Shaping a minibinder for a sterol-binding domain protein

The binding site on this sterol-binding domain protein from Thermotogae posed a problem of mixed chemistry. Its helices presented phenylalanine, methionine and leucine side chains among polar and charged ones, so a binder had to cover greasy surface without stranding groups that need water or a partner.

Target sequence: MTVREAVCKIKSLRAERLSEISGTYMFFIAGGEPSKFAVEILDGRLEVYEEDKPSDCSISTDLETFEGIVGGAVNPFAAFMSGKLKISGDLTFAMKLNKLLGGE

The starting design was a helical minibinder of 93 residues: NNIFSFLSERELREMVEEAIRMAEGLREELSPEEIAEVFRKRPREERRAYIRVQLKLSRIAIELLREEDTPKTRELIRYLQEIIRLAEELMRE

Here is the predicted structure of the unmutated complex.
Amino acid sequence: MTVREAVCKIKSLRAERLSEISGTYMFFIAGGEPSKFAVEILDGRLEVYEEDKPSDCSISTDLETFEGIVGGAVNPFAAFMSGKLKISGDLTFAMKLNKLLGGE
Amino acid sequence: NNIFSFLSERELREMVEEAIRMAEGLREELSPEEIAEVFRKRPREERRAYIRVQLKLSRIAIELLREEDTPKTRELIRYLQEIIRLAEELMRE
């Protein structure tokens, strides 16, 4: 799954899911196309930007790791603990990453 | 009042369930010793910053797991506490 396909999947998240993952998330994906995007989920609305945005939580990874997470093959917490994922900002929002990226 | 007071009861319960799934998955993939070895392999100048984030995430996960007191969450807490202990030892090296 490409980064652009993953962005499209995020854009299609069901409305009832959005309150569970509300917040602002910034992604940097080395080797990705796009190589960065922001997800803003507020008041039941979702917007995606392909530019730097102020965010509650910022995530940096490489393309292989990102694709593994969005495809459901890689646990985001395990990716962080193995050094494949860097997280900064409000780390309580990081606990929502699996719902945002991995789905069900 | 805890560090999750900004969350609704529903949001908190869902974060607790997610913390359980993520911690279980982590324990199945990596021992605390394997995680410590990942940190040891990082350049010394980067190690401290990496460990600080790891400590914060592990502590957040523990606080979420404490919201639901079961034999499973106690076991996961012990696992995360060992990860923290080894990370703190690495900080002193």

All structures and outcomes here were computed, and no affinity was measured. Each design was made from the best design so far and compared with it.

The first design carried R42L, at a binder loop arginine that only grazed target G83. It came out behind in the prediction and was dropped. No reliable binding arrangement emerged, and so faint an original contact did little to explain the loss.

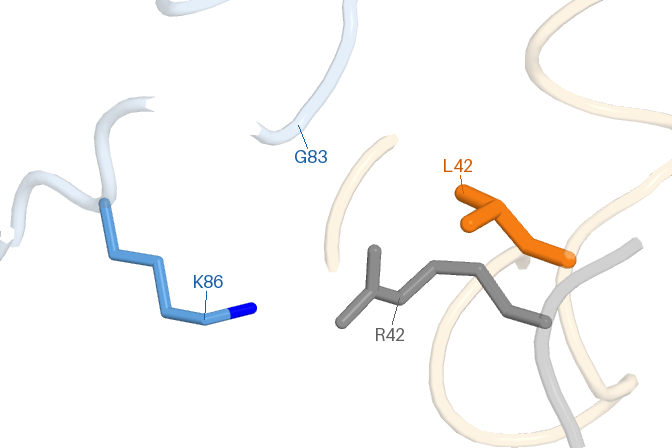
R42L near target G83 and K86, with the old side chain gray, the new one orange and target residues blue. Only one of the repeated predictions is pictured each time, with dashes for its possible hydrogen bonds; the description keeps to bonds found in a majority of the models.

Y50A removed a helix 3 tyrosine that lay against target G83 and hydrogen bonded to the backbone of target F80 and G83. The mutation was expected to enhance affinity and was kept. The alanine only brushed target F80, but binder L30 now met target M81, binder F39 met target F80, and binder E46 formed a salt bridge with target K86. Removing the bulky ring may have let the surfaces settle together differently, outweighing the lost hydrogen bonds and some lost contact farther along helix 3.

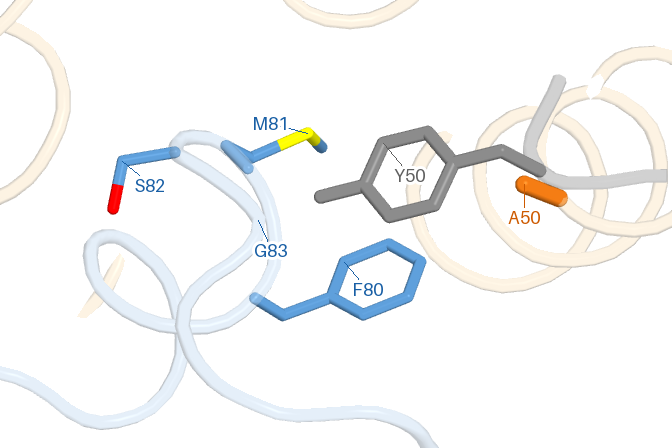
Y50A beside target F80, M81, S82 and G83.

R42L was tried again with A50 in place, where the arginine lightly touched target K86. It was predicted to be harmful. The leucine found no steady partner, and binder L80 lost target F77. In both backgrounds, this loop position may have been too exposed to suit a hydrophobic residue.

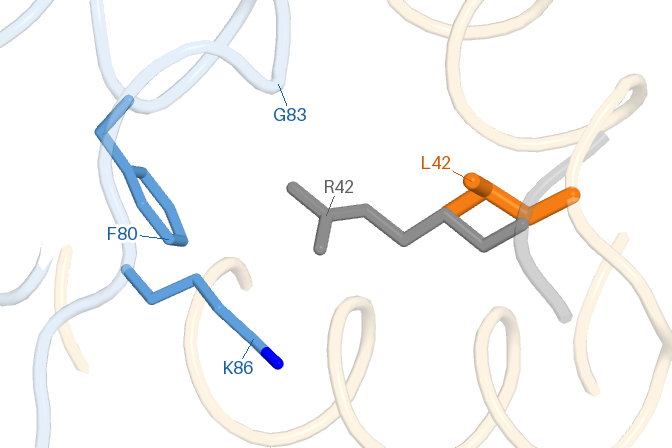
R42L with target F80, G83 and K86.

V38E put an acid in place of a helix 2 valine resting on target S82. This design was expected to be a weaker binder. The glutamate still reached S82, but binder L30 moved from target M81 and S82 to A78, and binder M22 lost a backbone hydrogen bond to target N75. The cost may have come from this wider rearrangement.

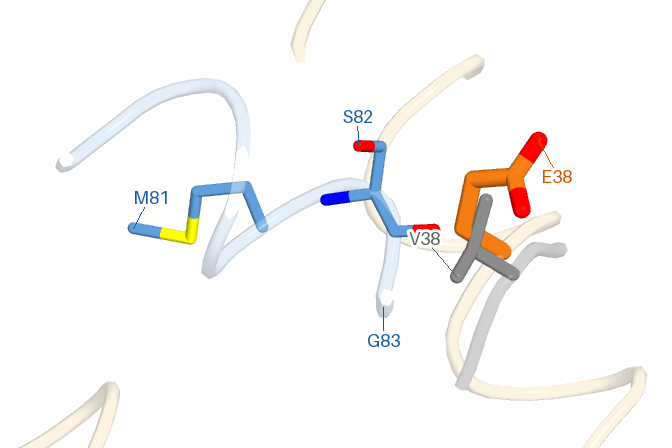
V38E alongside target M81, S82 and G83.

E14H and E18L changed two helix 1 glutamates. Binder E14 had formed a salt bridge with target K99 while lying near the like-charged target E20, and binder E18 had hydrogen bonded to target N98. The pair came out far behind in the prediction, with no dependable placement on the target. Losing both polar links was a plausible cause, though neither mutation was tested alone.

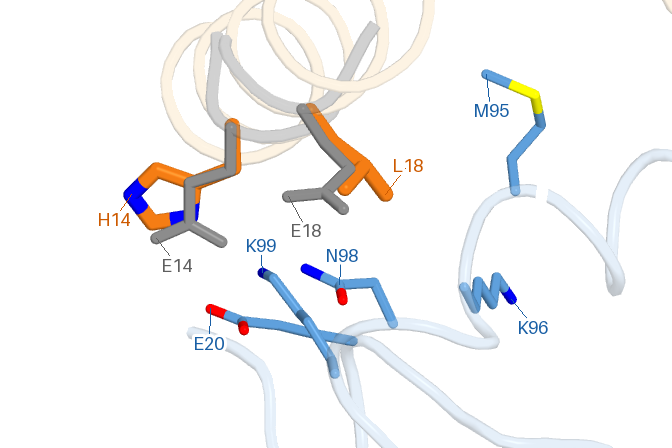
E14H and E18L facing target E20, M95, N98 and K99.

Next came L26D with V53Q. Binder L26 had nestled against target F77, A78 and M81, and binder V53 against target F80 and L91. Together the mutations were expected to reduce affinity greatly, and the complex could not be modelled with confidence. Burying a carboxylate or an amide strips away its water, and these nonpolar neighbors probably offered little in return.

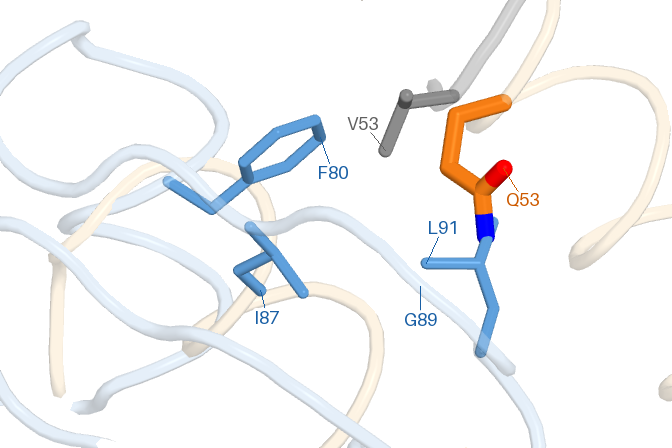
V53Q laid onto the earlier design's pose, near target F80, I87 and L91.

M22T shortened a helix 1 methionine that touched target P76 and F77 and made a backbone hydrogen bond to target N75. It was predicted to be harmful. Threonine touched N75 and F77 but lost P76 and the hydrogen bond, suggesting that a short, branched side chain filled this space less well.

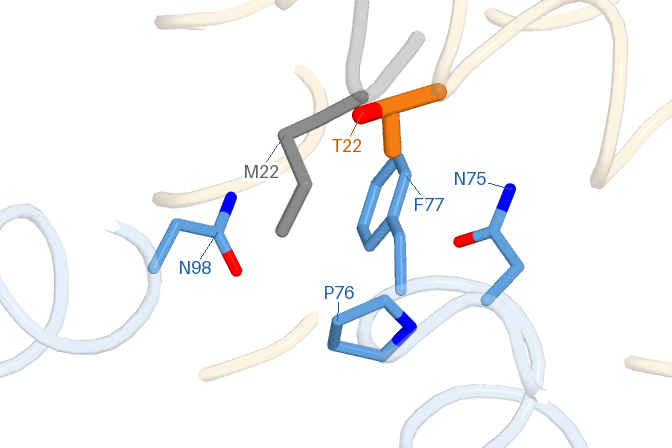
M22T among target N75, P76, F77 and N98.

L30M and F39V altered a loop leucine contacting target M81 and S82 and a helix 2 phenylalanine contacting target F80 and M81. This design was expected to be a much stronger binder, and both mutations joined Y50A in the best design so far. Binder M30 only skimmed target A78, and V39 had no steady contact. The gains lay on helix 1, where binder E14, M15 and E18 settled against target E20, T92 and M95, respectively. Less bulk around the loop and helix 2 may have let helix 1 seat better, although binder E46 and V53 lost contacts and neither mutation could be credited alone.

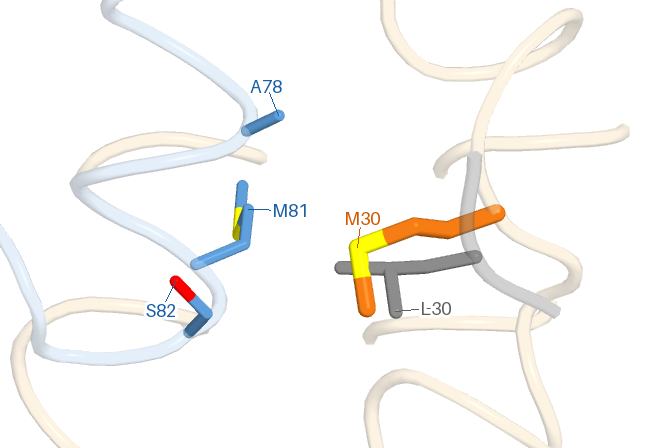
L30M near target A78, M81 and S82.

I60Q replaced a helix 3 isoleucine lying across target L91 and T92. The mutation was expected to reduce affinity sharply, and no convincing bound arrangement remained. The polar amide was probably a poor cover for the target's leucine.

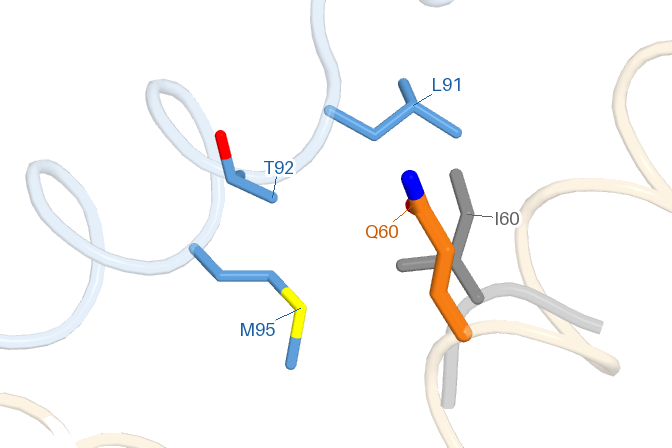
I60Q opposite target L91, T92 and M95.

Another design combined the same I60Q with L57V, at a helix 3 leucine touching target F77, F80 and L91. It came out far behind in the prediction. Valine retained those partners, and the glutamine hydrogen bonded to the backbone of target L91, but helix 1 loosened against target E20 and N98. The new hydrogen bond apparently could not make up for the reduced hydrophobic bulk.

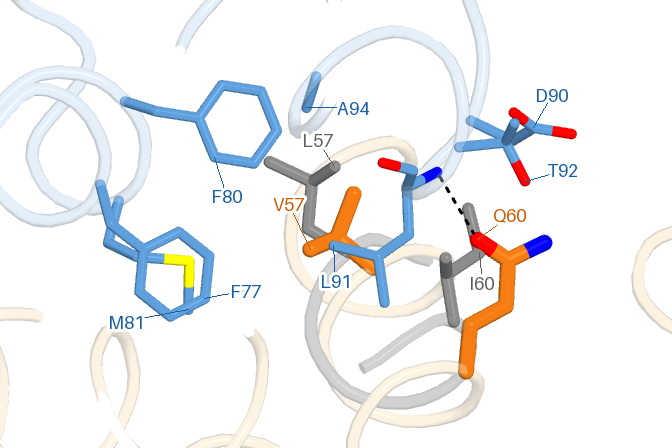
L57V and I60Q with target F77, F80, L91 and T92.

M22Q was paired with V38Y. By now binder M22 touched target P76, F77, M95 and N98, while binder V38 still rested on target S82. The pair was predicted to be very harmful. Tyrosine kept the S82 contact, and glutamine added a hydrogen bond to target N75 but gave up M95 and N98. As with threonine, a polar residue seemed a poor substitute for methionine, though the tyrosine may have contributed.

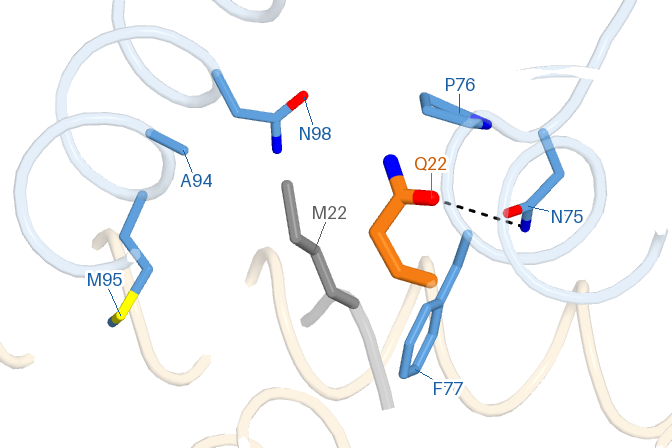
M22Q surrounded by target N75, P76, F77, M95 and N98.

L57V was then made alone, trimming the leucine that met target F77, F80 and L91. The result was expected to be a much weaker binder. Valine kept both aromatic partners but exchanged target L91 for M81, and helix 1 lost contacts with target E20, M95 and N98. Hydrophobicity alone seemed insufficient here, perhaps because valine has less reach than leucine and is less comfortable in a helix.

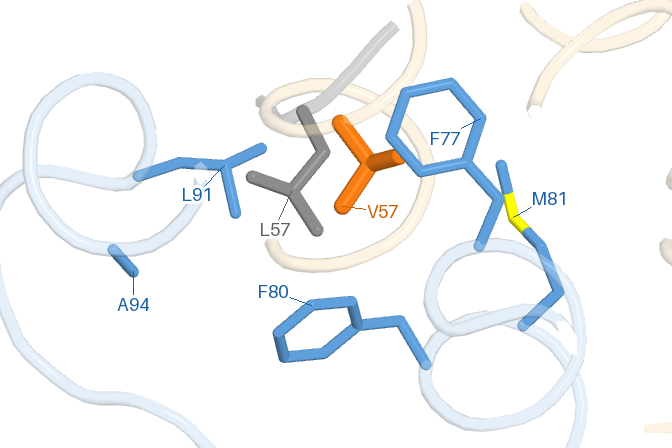
L57V against target F77, F80, M81 and L91.

E14D and V38E followed. Binder E14 had touched target E20 and formed a salt bridge with target K99, and binder V38 had contacted target S82. This design came out ahead in the prediction, and both mutations were carried forward. Aspartate stayed near E20 but lost that direct contact and the salt bridge, while glutamate kept S82. Binder V39, R42 and V53 gained contacts with target S82, G83 and F80, respectively, though binder R10 lost its salt bridge to target E20. The shorter acid may have eased repulsion. V38E had come out behind on its own earlier, so either its companion or the changed background may have made the difference.

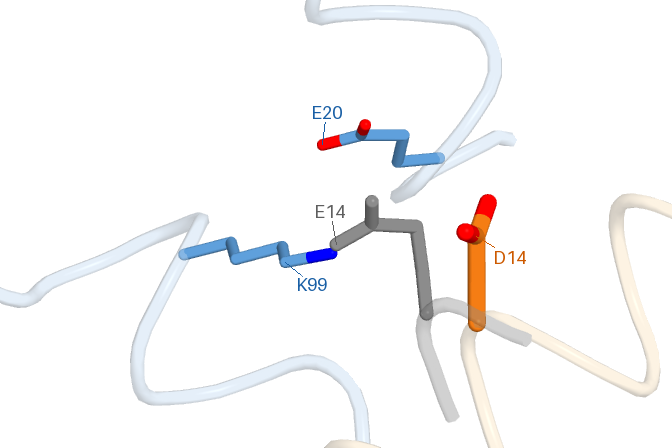
E14D with target E20 and K99.

A19S and V53F changed a helix 1 alanine that grazed target M95 and a helix 3 valine now touching target F80 and I87. They were expected to reduce affinity substantially. Serine behaved much like alanine, whereas phenylalanine kept only I87. Binder L57 also lost target L91 and A94, and binder I60 lost target T92. The large ring may have propped helix 3 away, although its effect was not isolated.

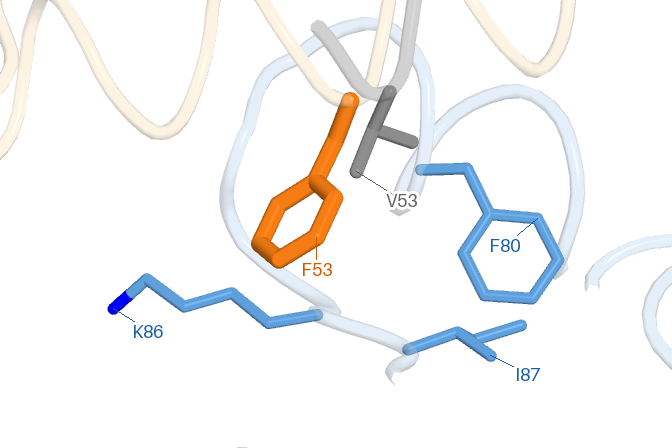
V53F beside target F80, K86 and I87.

E18F and A61V enlarged two side chains. Binder E18 had leaned on target M95 and hydrogen bonded to target N98, and binder A61 had scarcely reached M95. The design fell far behind in the prediction. Phenylalanine touched M95 and N98 without the hydrogen bond, valine met target F77 and M95, and binder I60 lost target T92. Crowding or the missing polar bond could have been responsible, and the latter would also fit the design containing E18L.

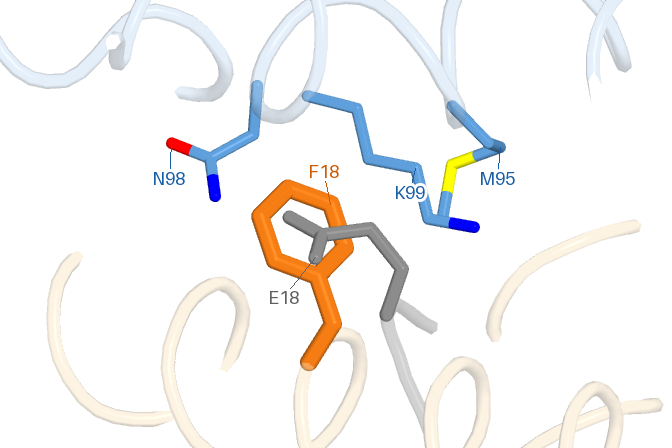
E18F facing target M95, N98 and K99.

M22K and M30S replaced two binder methionines, the first lying against target F77 and M95 and the second just reaching target A78. The pair was predicted to be severely harmful, and no trustworthy complex emerged. A charge against that greasy surface seemed the likelier cause, in line with the other polar replacements of M22, but a role for the serine could not be excluded.

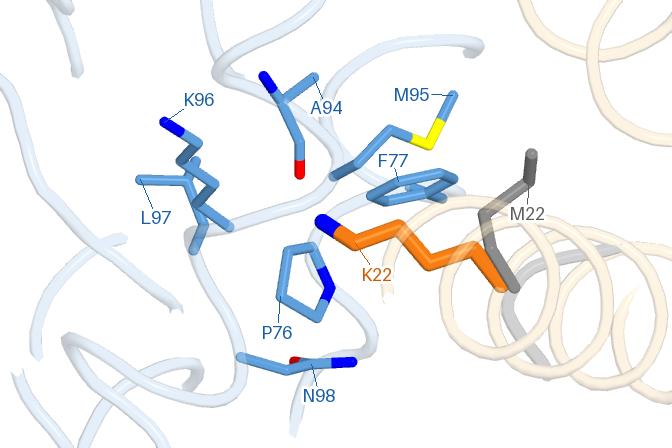
M22K laid onto the earlier design's pose, near target P76, F77, M95 and N98.

The best design overall carried E14D, L30M, V38E, F39V and Y50A. It had a confidently modelled interface and was expected to be a much stronger binder than the start.

Final sequence: NNIFSFLSERELRDMVEEAIRMAEGLREEMSPEEIAEEVRKRPREERRAAIRVQLKLSRIAIELLREEDTPKTRELIRYLQEIIRLAEELMRE

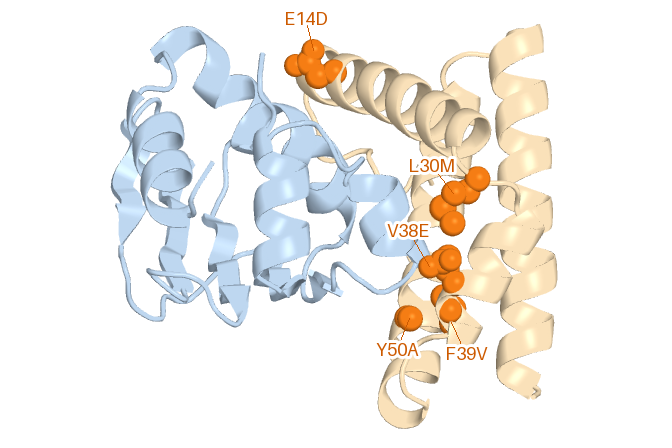
The final complex, with the target pale blue, the binder pale orange and side chains that differ from the start as orange spheres.

The predictions favored a closely fitted hydrophobic center. Binder M15, M22 and L26 on helix 1 covered target T92, M95, F77, A78 and M81, while binder V53, L57 and I60 on helix 3 covered target F80, I87, L91 and T92. Single mutations supported a long nonpolar side chain at binder position 22, the reach of leucine at 57 and a hydrophobic residue at 60. Paired mutations suggested, less firmly, keeping leucine at 26, a compact valine at 53 and a glutamate at 18 to hydrogen bond with target N98.

Around that center, the predictions favored a small residue at binder position 50 and arginine over leucine at 42, along with M30 and V39 as one pair and D14 and E38 as another. They disfavored designs that put polar or charged groups into the hydrophobic center, shortened its side chains or crowded it with larger ones, even when the change brought a new hydrogen bond.